# Mutations in a minibinder directed at a bacterial YceI-like protein

The target is a bacterial lipid/polyisoprenoid-binding YceI-like domain-containing protein.

Target sequence: MAKWTVDQSHSAVGFEVKHMMVSKVKGSFDSYTADVEAADLTDLTTASIAFTFDVASINTRSEDRENHLKSADFFDVENYPTIDFKSTNIVKDGDDFKVTGDLTIKGVTKPVTFDVEYGGKGTNPWGVEVYGFEAAAKINREEFGLTWNAALETGGVLVGKDIKIKVELEVNPAA

Starting binder sequence: SREERIRALRREAERLFIRAAELNEDADEFIKLEYDISRLLRAIQEAEEGGLSEEELERIERELRELIERLRRFIEENQ

Predicted starting complex, target first:
């Protein structure tokens, strides 16, 4: 079992939600830790994957929205400073993988399955082999108690319930 | 009535926001408008559910008019 490092300068953890039925609010968590153990990154079925996201690092390109999201009306960072993911079951899906794990937001834990694509390997400018992955999932934020919303006069709702998660990772051997 | 004016202003703001999004949803000013309309529409819903003071209703109406003017300028600048 080897340890692997997520290269955070070349990785992104992003999400988006539909807004007023027509636009998308996009965000990311800019500070997180990752613990990845696998014998071979090209076969994730025996891997152990854990992420801890710093909720205070949420970035939506709007300081006012970020302050609201961190407040007791939403994430309540004072009481729930992290979002956590821990893999529980990984299966092969053709050349790709389905990674299921426990996602904890605001003290509520739910299983979530990511569709994970292996993008291949290359060598960075320092001669280090780098492995690329893309992961995607969709969650319902209401299942985690994130229910802030309003009805529109023109029909529909202010914010959609479905959060699309997209993760792009570059992973290299730990030192 | 103030309630009727607020509903009319709300509908106008919602329609203008949709037009603004079609024009340039990646602009920094649009992203600010996106949150500002969200906060205001939530406040109106709370007013309708819980009963707001006349002072708060006056503030909401004023903020809606200001938001509408910002949306109109954004549309004009981006079409």
């Amino acid at each position: 079992m080897a340890k692997w490092t997520v290269d955070q300068s070349h990785s992104a953890v992003g999400f988006e939600v539909k807004h007023m039925m027509v636009s998308k609010v996009k965000g990311s968590f800019d500070s997180y830790t990752a613990d990845v153990e696998a014998a071979d990154l090209t076969d994730l079925t025996t891997a152990s994957i854990a992420f801890t996201f710093d909720v205070a690092s949420i970035n939506t390109r709007s300081e006012d929205r970020e302050n609201h999201l961190k407040s007791a009306d939403f994430f309540d960072v004072e009481n729930y400073p992290t979002i956590d993911f821990k893999s529980t079951n990984i299966v092969k899906d053709g050349d790709d993988f389905k990674v299921t794990g426990d996602l904890t937001i605001k003290g509520v834990t739910k299983p979530v399955t990511f569709d994970v694509e292996y993008g291949g390997k290359g060598t960075n400018p320092w001669g280090v082999e780098v492995y690329g992955f893309e992961a995607a999932a969709k969650i319902n934020r209401e299942e985690f108690g994130l229910t802030w919303n309003a009805a529109l006069e023109t029909g529909g709702v202010l914010v959609g319930k479905d959060i699309k998660i997209k993760v792009e990772l570059e992973v290299n051997p730990a030192a | 009535s103030r309630e009727e004016r607020i509903r009319a202003l709300r509908r106008e703001a919602e329609r203008l926001f949709i037009r603004a999004a079609e024009l340039n949803e990646d602009a920094d000013e649009f992203i600010k408008l996106e949150y500002d309309i969200s906060r205001l529409l939530r406040a109106i819903q709370e007013a309708e559910e819980g009963g707001l003071s006349e002072e708060e209703l006056e503030r909401i109406e004023r903020e809606l008019r200001e938001l509408i003017e910002r949306l109109r300028r954004f549309i004009e600048e981006n079409q």

None of these binders has been made or assayed; all structures and effects on binding are predictions.

## p.Ile18Ala

The p.Ile18Ala design is expected to bind about as well as the starting sequence. Ile18, in the binder's first helix, rests against target Val22, and alanine still reaches that residue. Binder Phe17 also moves into contact with Val22, which may compensate for the smaller side chain. The mutation is not retained.

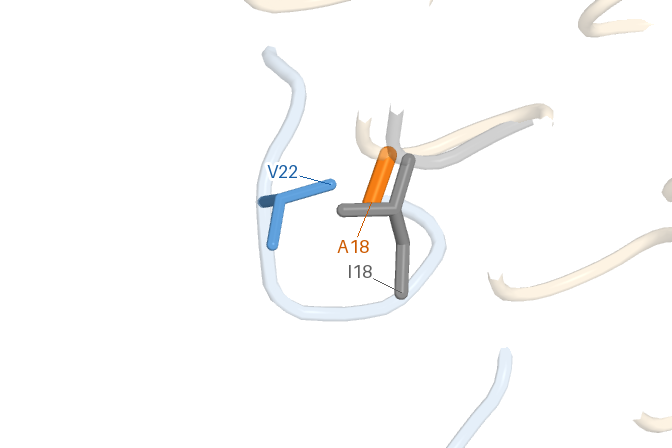
The p.Ile18Ala site beside target Val22, with the old side chain in gray, the new one in orange and target residues in blue. Dashes in these pictures mark polar contacts in a single prediction; the text counts only contacts that most of the models share.

## p.Leu41Met

With p.Leu41Met, the design is a much poorer predicted binder. Leu41, in the binder's second helix, makes a hydrophobic contact with target Met20. Methionine is also nonpolar, but is unbranched and more flexible, and may fill this space less well. The mutant cannot be placed reliably on the target, so this explanation is tentative. Leu41 stays.

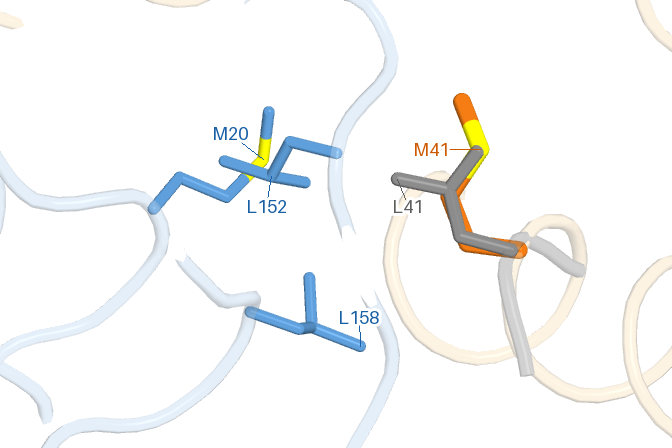
Close-up of p.Leu41Met with target Met20, Leu152 and Leu158.

## p.Glu48Asp

Predicted binding is essentially unchanged by p.Glu48Asp. Neither glutamate nor aspartate at this second-helix position makes a persistent contact with the target, so shortening the side chain while keeping its charge probably matters little. The parent sequence keeps Glu48.

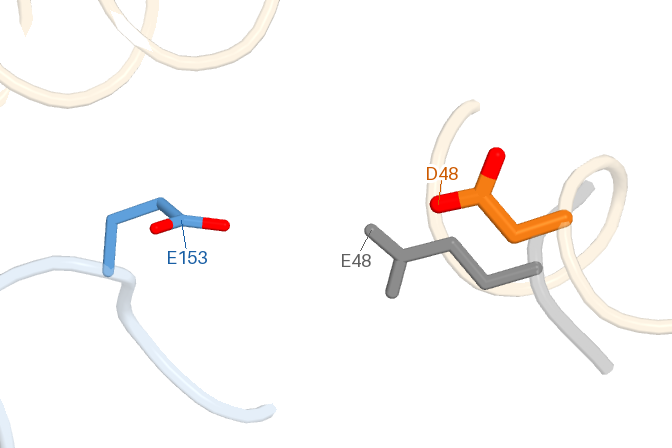
The p.Glu48Asp site, shown with target Glu153.

## p.Leu41Ala

The p.Leu41Ala design is far less likely to bind, by the model. Alanine removes most of the side chain that meets target Met20 and could leave a gap in the hydrophobic interface. Again, no dependable complex is obtained in which to check this, and the mutation is discarded.

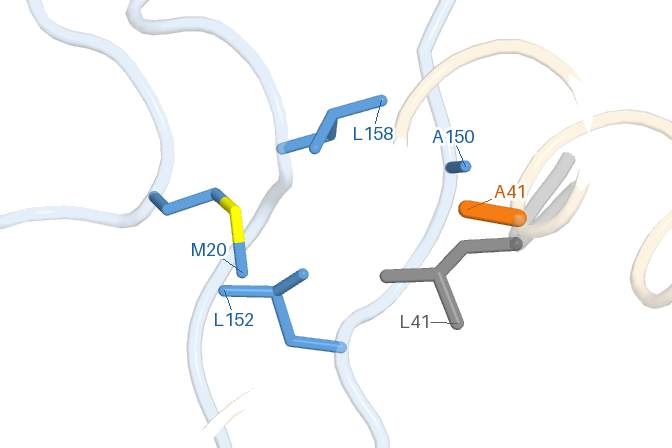
Close-up of p.Leu41Ala with target Met20, Ala150, Leu152 and Leu158.

## p.Arg42His

The p.Arg42His design is expected to be a stronger binder. Arg42, in the binder's second helix, lies against target Trp148 and hydrogen-bonds to the backbone of Asn149. Histidine preserves both interactions, adds a hydrogen bond to Trp148 and fits against Asn149 and Ala150. Binder Arg39 also gains contact with target His68 and Trp148. A compact ring with polar nitrogens appears to suit this target loop better than a long, flexible cation. This design becomes the parent sequence.

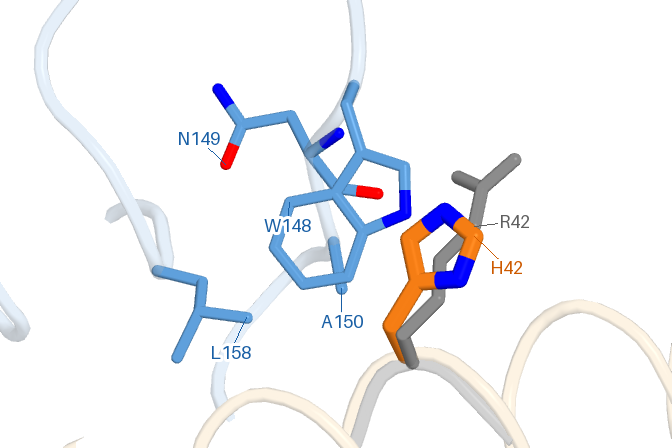
The p.Arg42His site with target Trp148, Asn149, Ala150 and Leu158.

## p.Leu41Tyr

On the His42 background, p.Leu41Tyr gives a comparable predicted binder. Tyrosine gives up leucine's contact with target Met20 and instead meets Leu152 and Leu158. Elsewhere, binder Arg10 loses its salt bridge to target Glu153, and binder Arg39 leaves target His68 and Trp148. The ring may compensate by reaching other hydrophobic partners. Given the methionine result, shape seems to matter here as well as hydrophobicity. Leu41 is kept.

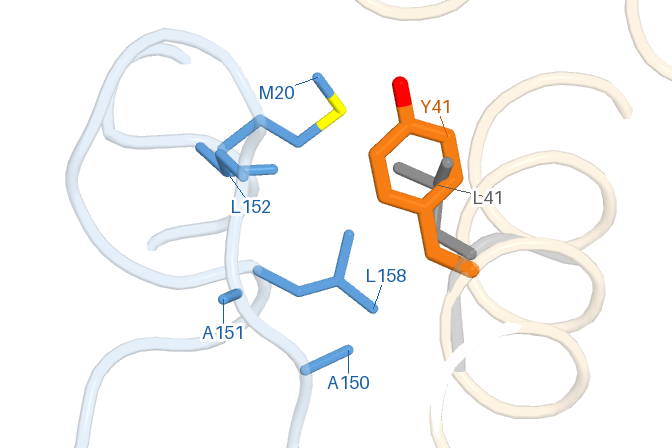
Close-up of p.Leu41Tyr with target Met20, Ala150, Ala151, Leu152 and Leu158.

## p.Ser38Pro

The p.Ser38Pro mutation yields a far poorer predicted binder. In the parent sequence, Ser38 hydrogen-bonds to target His19 and touches Trp148 and Leu158. Proline lacks both the hydroxyl and the backbone amide hydrogen needed for regular helical bonding, so it may distort the second helix. The mutant's position on the target is too uncertain to assign contacts, and it is set aside.

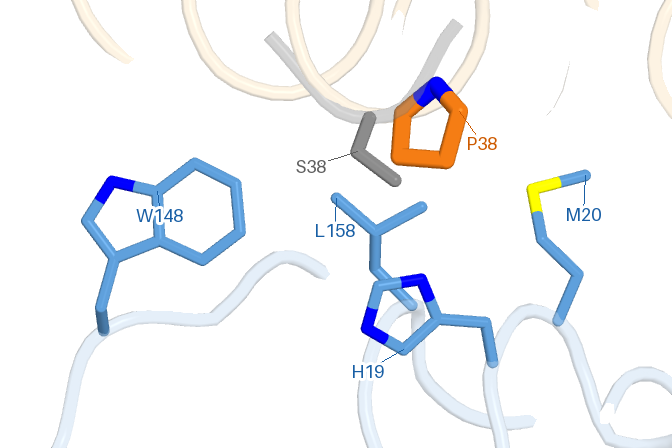
The p.Ser38Pro site with target His19, Met20, Trp148 and Leu158.

## p.Ser38Met

By the model, the p.Ser38Met design is about as likely to bind as the parent sequence. Methionine replaces the hydrogen bond to target His19 with nonpolar contact and still touches Trp148 and Leu158. Binder Phe17 loses contact with target His19, and binder Glu34 its hydrogen bond to target Ser23. The hydroxyl thus appears replaceable, suggesting that proline's cost comes mainly from its backbone geometry. Ser38 remains.

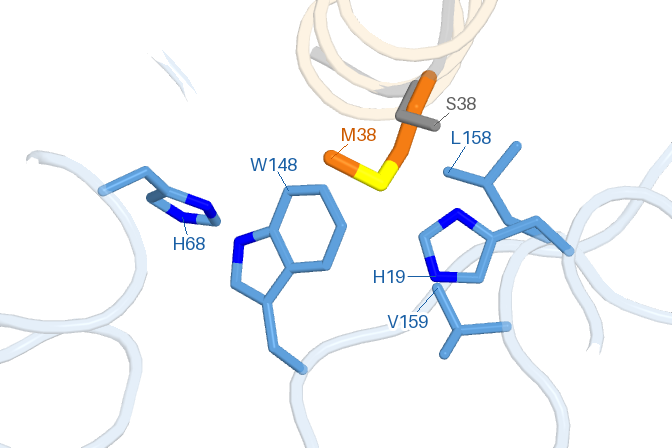
Close-up of p.Ser38Met with target His19, His68, Trp148, Leu158 and Val159.

## p.His42Tyr

The p.His42Tyr design is neither a better nor a poorer predicted binder. Tyrosine stays against target Trp148 and Asn149 but lacks histidine's hydrogen bonds and its contact with Ala150. Binder Arg39 also disengages from target His68 and Trp148. That these losses are tolerated suggests that a ring beside Trp148 matters more than the particular hydrogen bonds. His42 is retained.

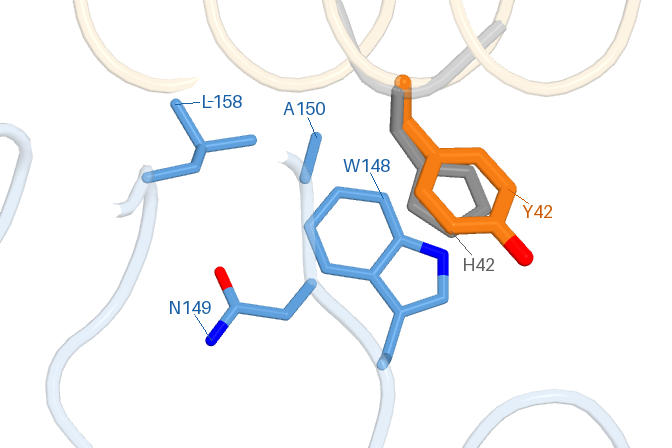
The p.His42Tyr site with target Trp148, Asn149, Ala150 and Leu158.

## p.Glu34Trp

Introducing p.Glu34Trp is expected to produce a weaker binder. Glu34, in the binder's second helix, contacts target His19 and Val25, hydrogen-bonds to Ser23 and forms a salt bridge with Arg65. Tryptophan touches His19, Val25 and Arg65 and hydrogen-bonds to His19, but loses the Ser23 bond and the salt bridge. Binder Phe30 also loses contact with target Ser23. A bulky neutral ring seems a poor substitute for an acid beside Arg65, and the mutation is dropped.

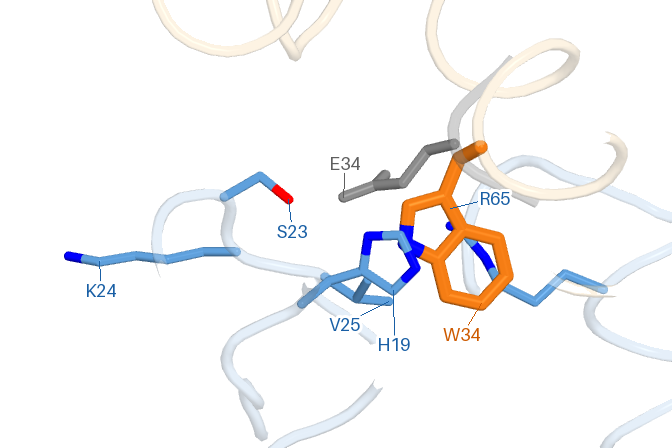
Close-up of p.Glu34Trp with target His19, Ser23, Lys24, Val25 and Arg65.

## p.Asp28Glu

The p.Asp28Glu mutation leaves the likelihood of binding about the same, by the model. Asp28, early in the second helix, forms a salt bridge with target Arg61, whereas the longer glutamate finds no lasting partner. An unfavorable approach between binder Asp36 and target Asp64 also disappears. Either the bridge contributes little or the two changes offset each other. The parent sequence is unchanged.

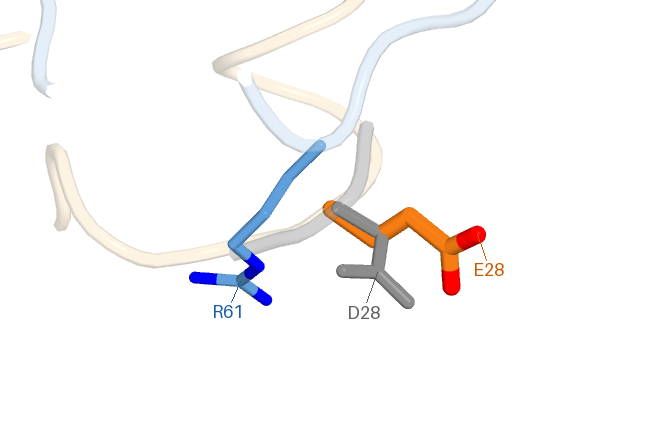
The p.Asp28Glu site with target Arg61.

## p.Arg39Met

The p.Arg39Met design is a better predicted binder. Both arginine and methionine, at this second-helix position, lie against target His68 and Trp148. Methionine offers these rings a nonpolar, polarizable side chain without a positive charge, which may explain the gain. Binder Ile31 also gains a backbone hydrogen bond to target Arg65, and binder Asp36 no longer sits close to target Asp64. Contacts from binder Tyr35 to target His68 and from binder His42 to target Ala150 are lost. Met39 joins His42 in the parent sequence.

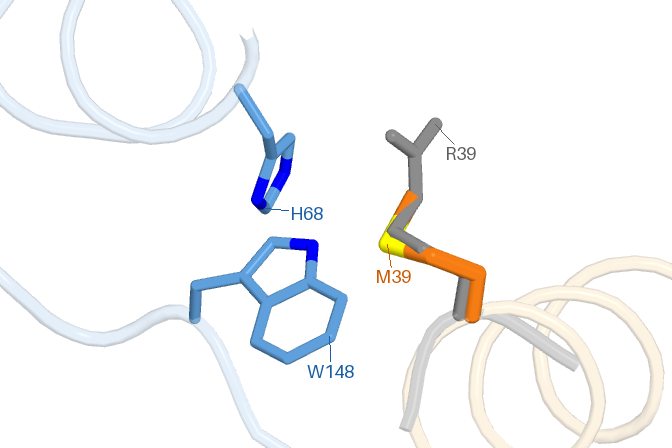
Close-up of p.Arg39Met with target His68 and Trp148.

## p.Glu14Asp

With p.Glu14Asp, the design is less likely to bind, by the model. Glu14 extends from the binder's first helix to target Met20, Leu152, Glu153 and Thr154, hydrogen-bonding to the backbone of the latter two and to the Thr154 side chain. Aspartate retains only contact and hydrogen bonding with Thr154, and binder Arg11 loses its salt bridge to target Glu153. The shorter acid apparently cannot reach the loop backbone. Glu14 is kept.

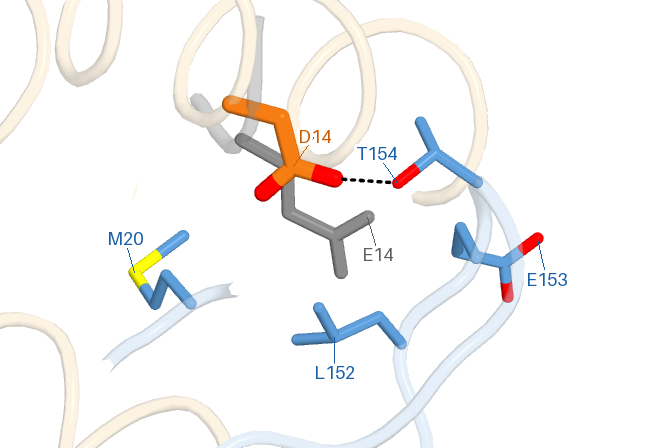
The p.Glu14Asp site with target Met20, Leu152, Glu153 and Thr154.

## p.Glu34Asp

The p.Glu34Asp design is expected to be a stronger binder than the parent sequence. Aspartate keeps the salt bridge to target Arg65 and hydrogen-bonds to His19, while giving up Ser23 and Val25. Tryptophan also bonded to His19, so that bond alone is unlikely to account for the improvement. A short, less flexible acid that engages His19 and Arg65 together may be the better fit. The mutation is carried forward with Met39 and His42.

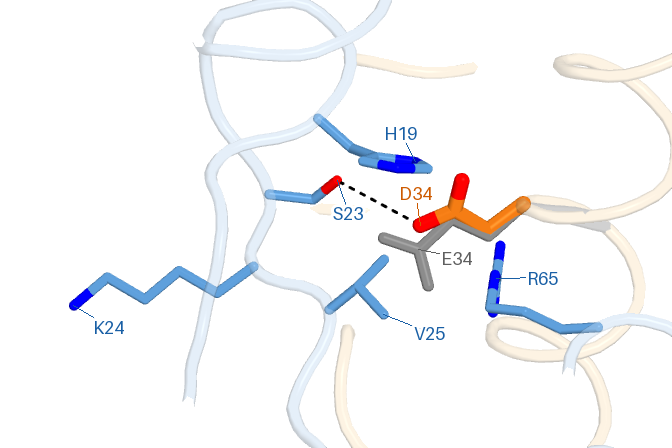
Close-up of p.Glu34Asp with target His19, Ser23, Lys24, Val25 and Arg65.

## p.Tyr35Glu

A poorer predicted binder results from p.Tyr35Glu. Tyr35, in the binder's second helix, lies across Asp64 and Arg65 of a target helix. Glutamate touches both and adds a salt bridge to Arg65, but brings negative charge beside Asp64, which binder Asp36 again approaches. Repulsion and loss of the broad aromatic surface plausibly outweigh the new bridge. Tyr35 stays.

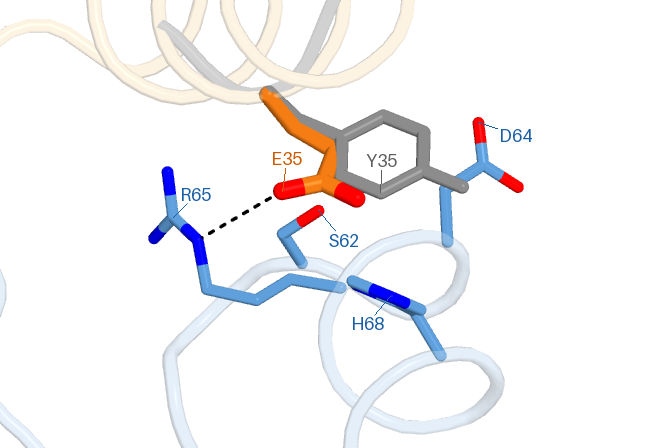
The p.Tyr35Glu site with target Ser62, Asp64, Arg65 and His68.

## p.Gln45Ala

The p.Gln45Ala design is expected to bind much like the parent sequence. Gln45, further along the second helix, contacts target Ala150 and hydrogen-bonds to the backbone of Ala151. Alanine only grazes Ala150 and cannot make that bond, suggesting that the interaction contributes little. The mutation is not adopted.

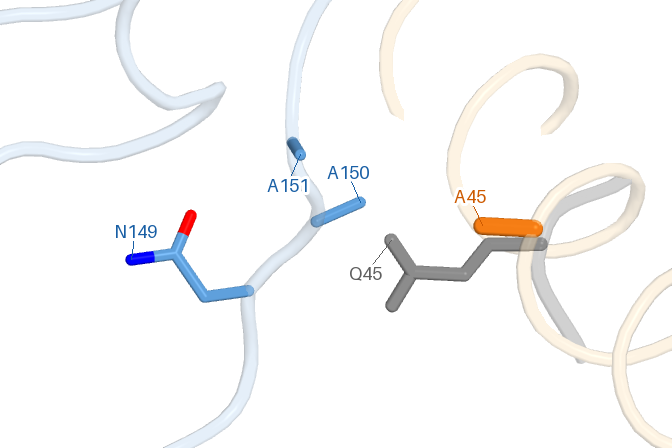
Close-up of p.Gln45Ala with target Asn149, Ala150 and Ala151.

## p.Glu34Asp + p.Arg39Met + p.Arg42His

The best design overall carries p.Glu34Asp + p.Arg39Met + p.Arg42His. It is a far better predicted binder than the starting sequence, and its interface is modelled with confidence.

Final binder sequence: SREERIRALRREAERLFIRAAELNEDADEFIKLDYDISMLLHAIQEAEEGGLSEEELERIERELRELIERLRRFIEENQ

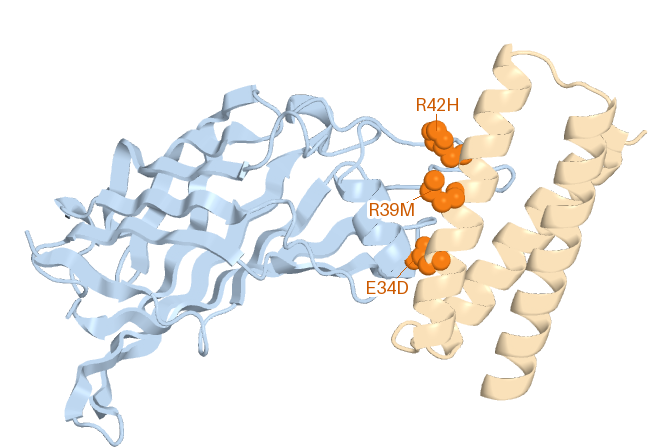
The whole final complex, with the target in pale blue, the binder in pale orange and the side chains that differ from the start as orange spheres.

## What the predictions favor against this target

The predictions favor a second helix that presents a short acid at binder position 34 to target His19 and Arg65, and tyrosine at 35 across target Asp64 and Arg65. Near target Trp148, they prefer methionine at binder position 39 and a ring, histidine or tyrosine, at 42 over the original arginines. Binder position 41 is sensitive: leucine against target Met20 is well suited, and tyrosine reaching target Leu152 and Leu158 is tolerated.

On the binder's first helix, the predictions favor the full length of Glu14, which reaches the backbone of target Glu153 and Thr154. Binder Arg10 and Arg11 form salt bridges with target Glu153, although neither is tested by mutation. Binder positions 18, 28, 45 and 48 tolerate the substitutions tried, and 38 accepts serine or methionine.

The binder substitutions to avoid, by the model, are above all proline at 38 and alanine or methionine at 41, followed by aspartate at 14, tryptophan at 34 and glutamate at 35.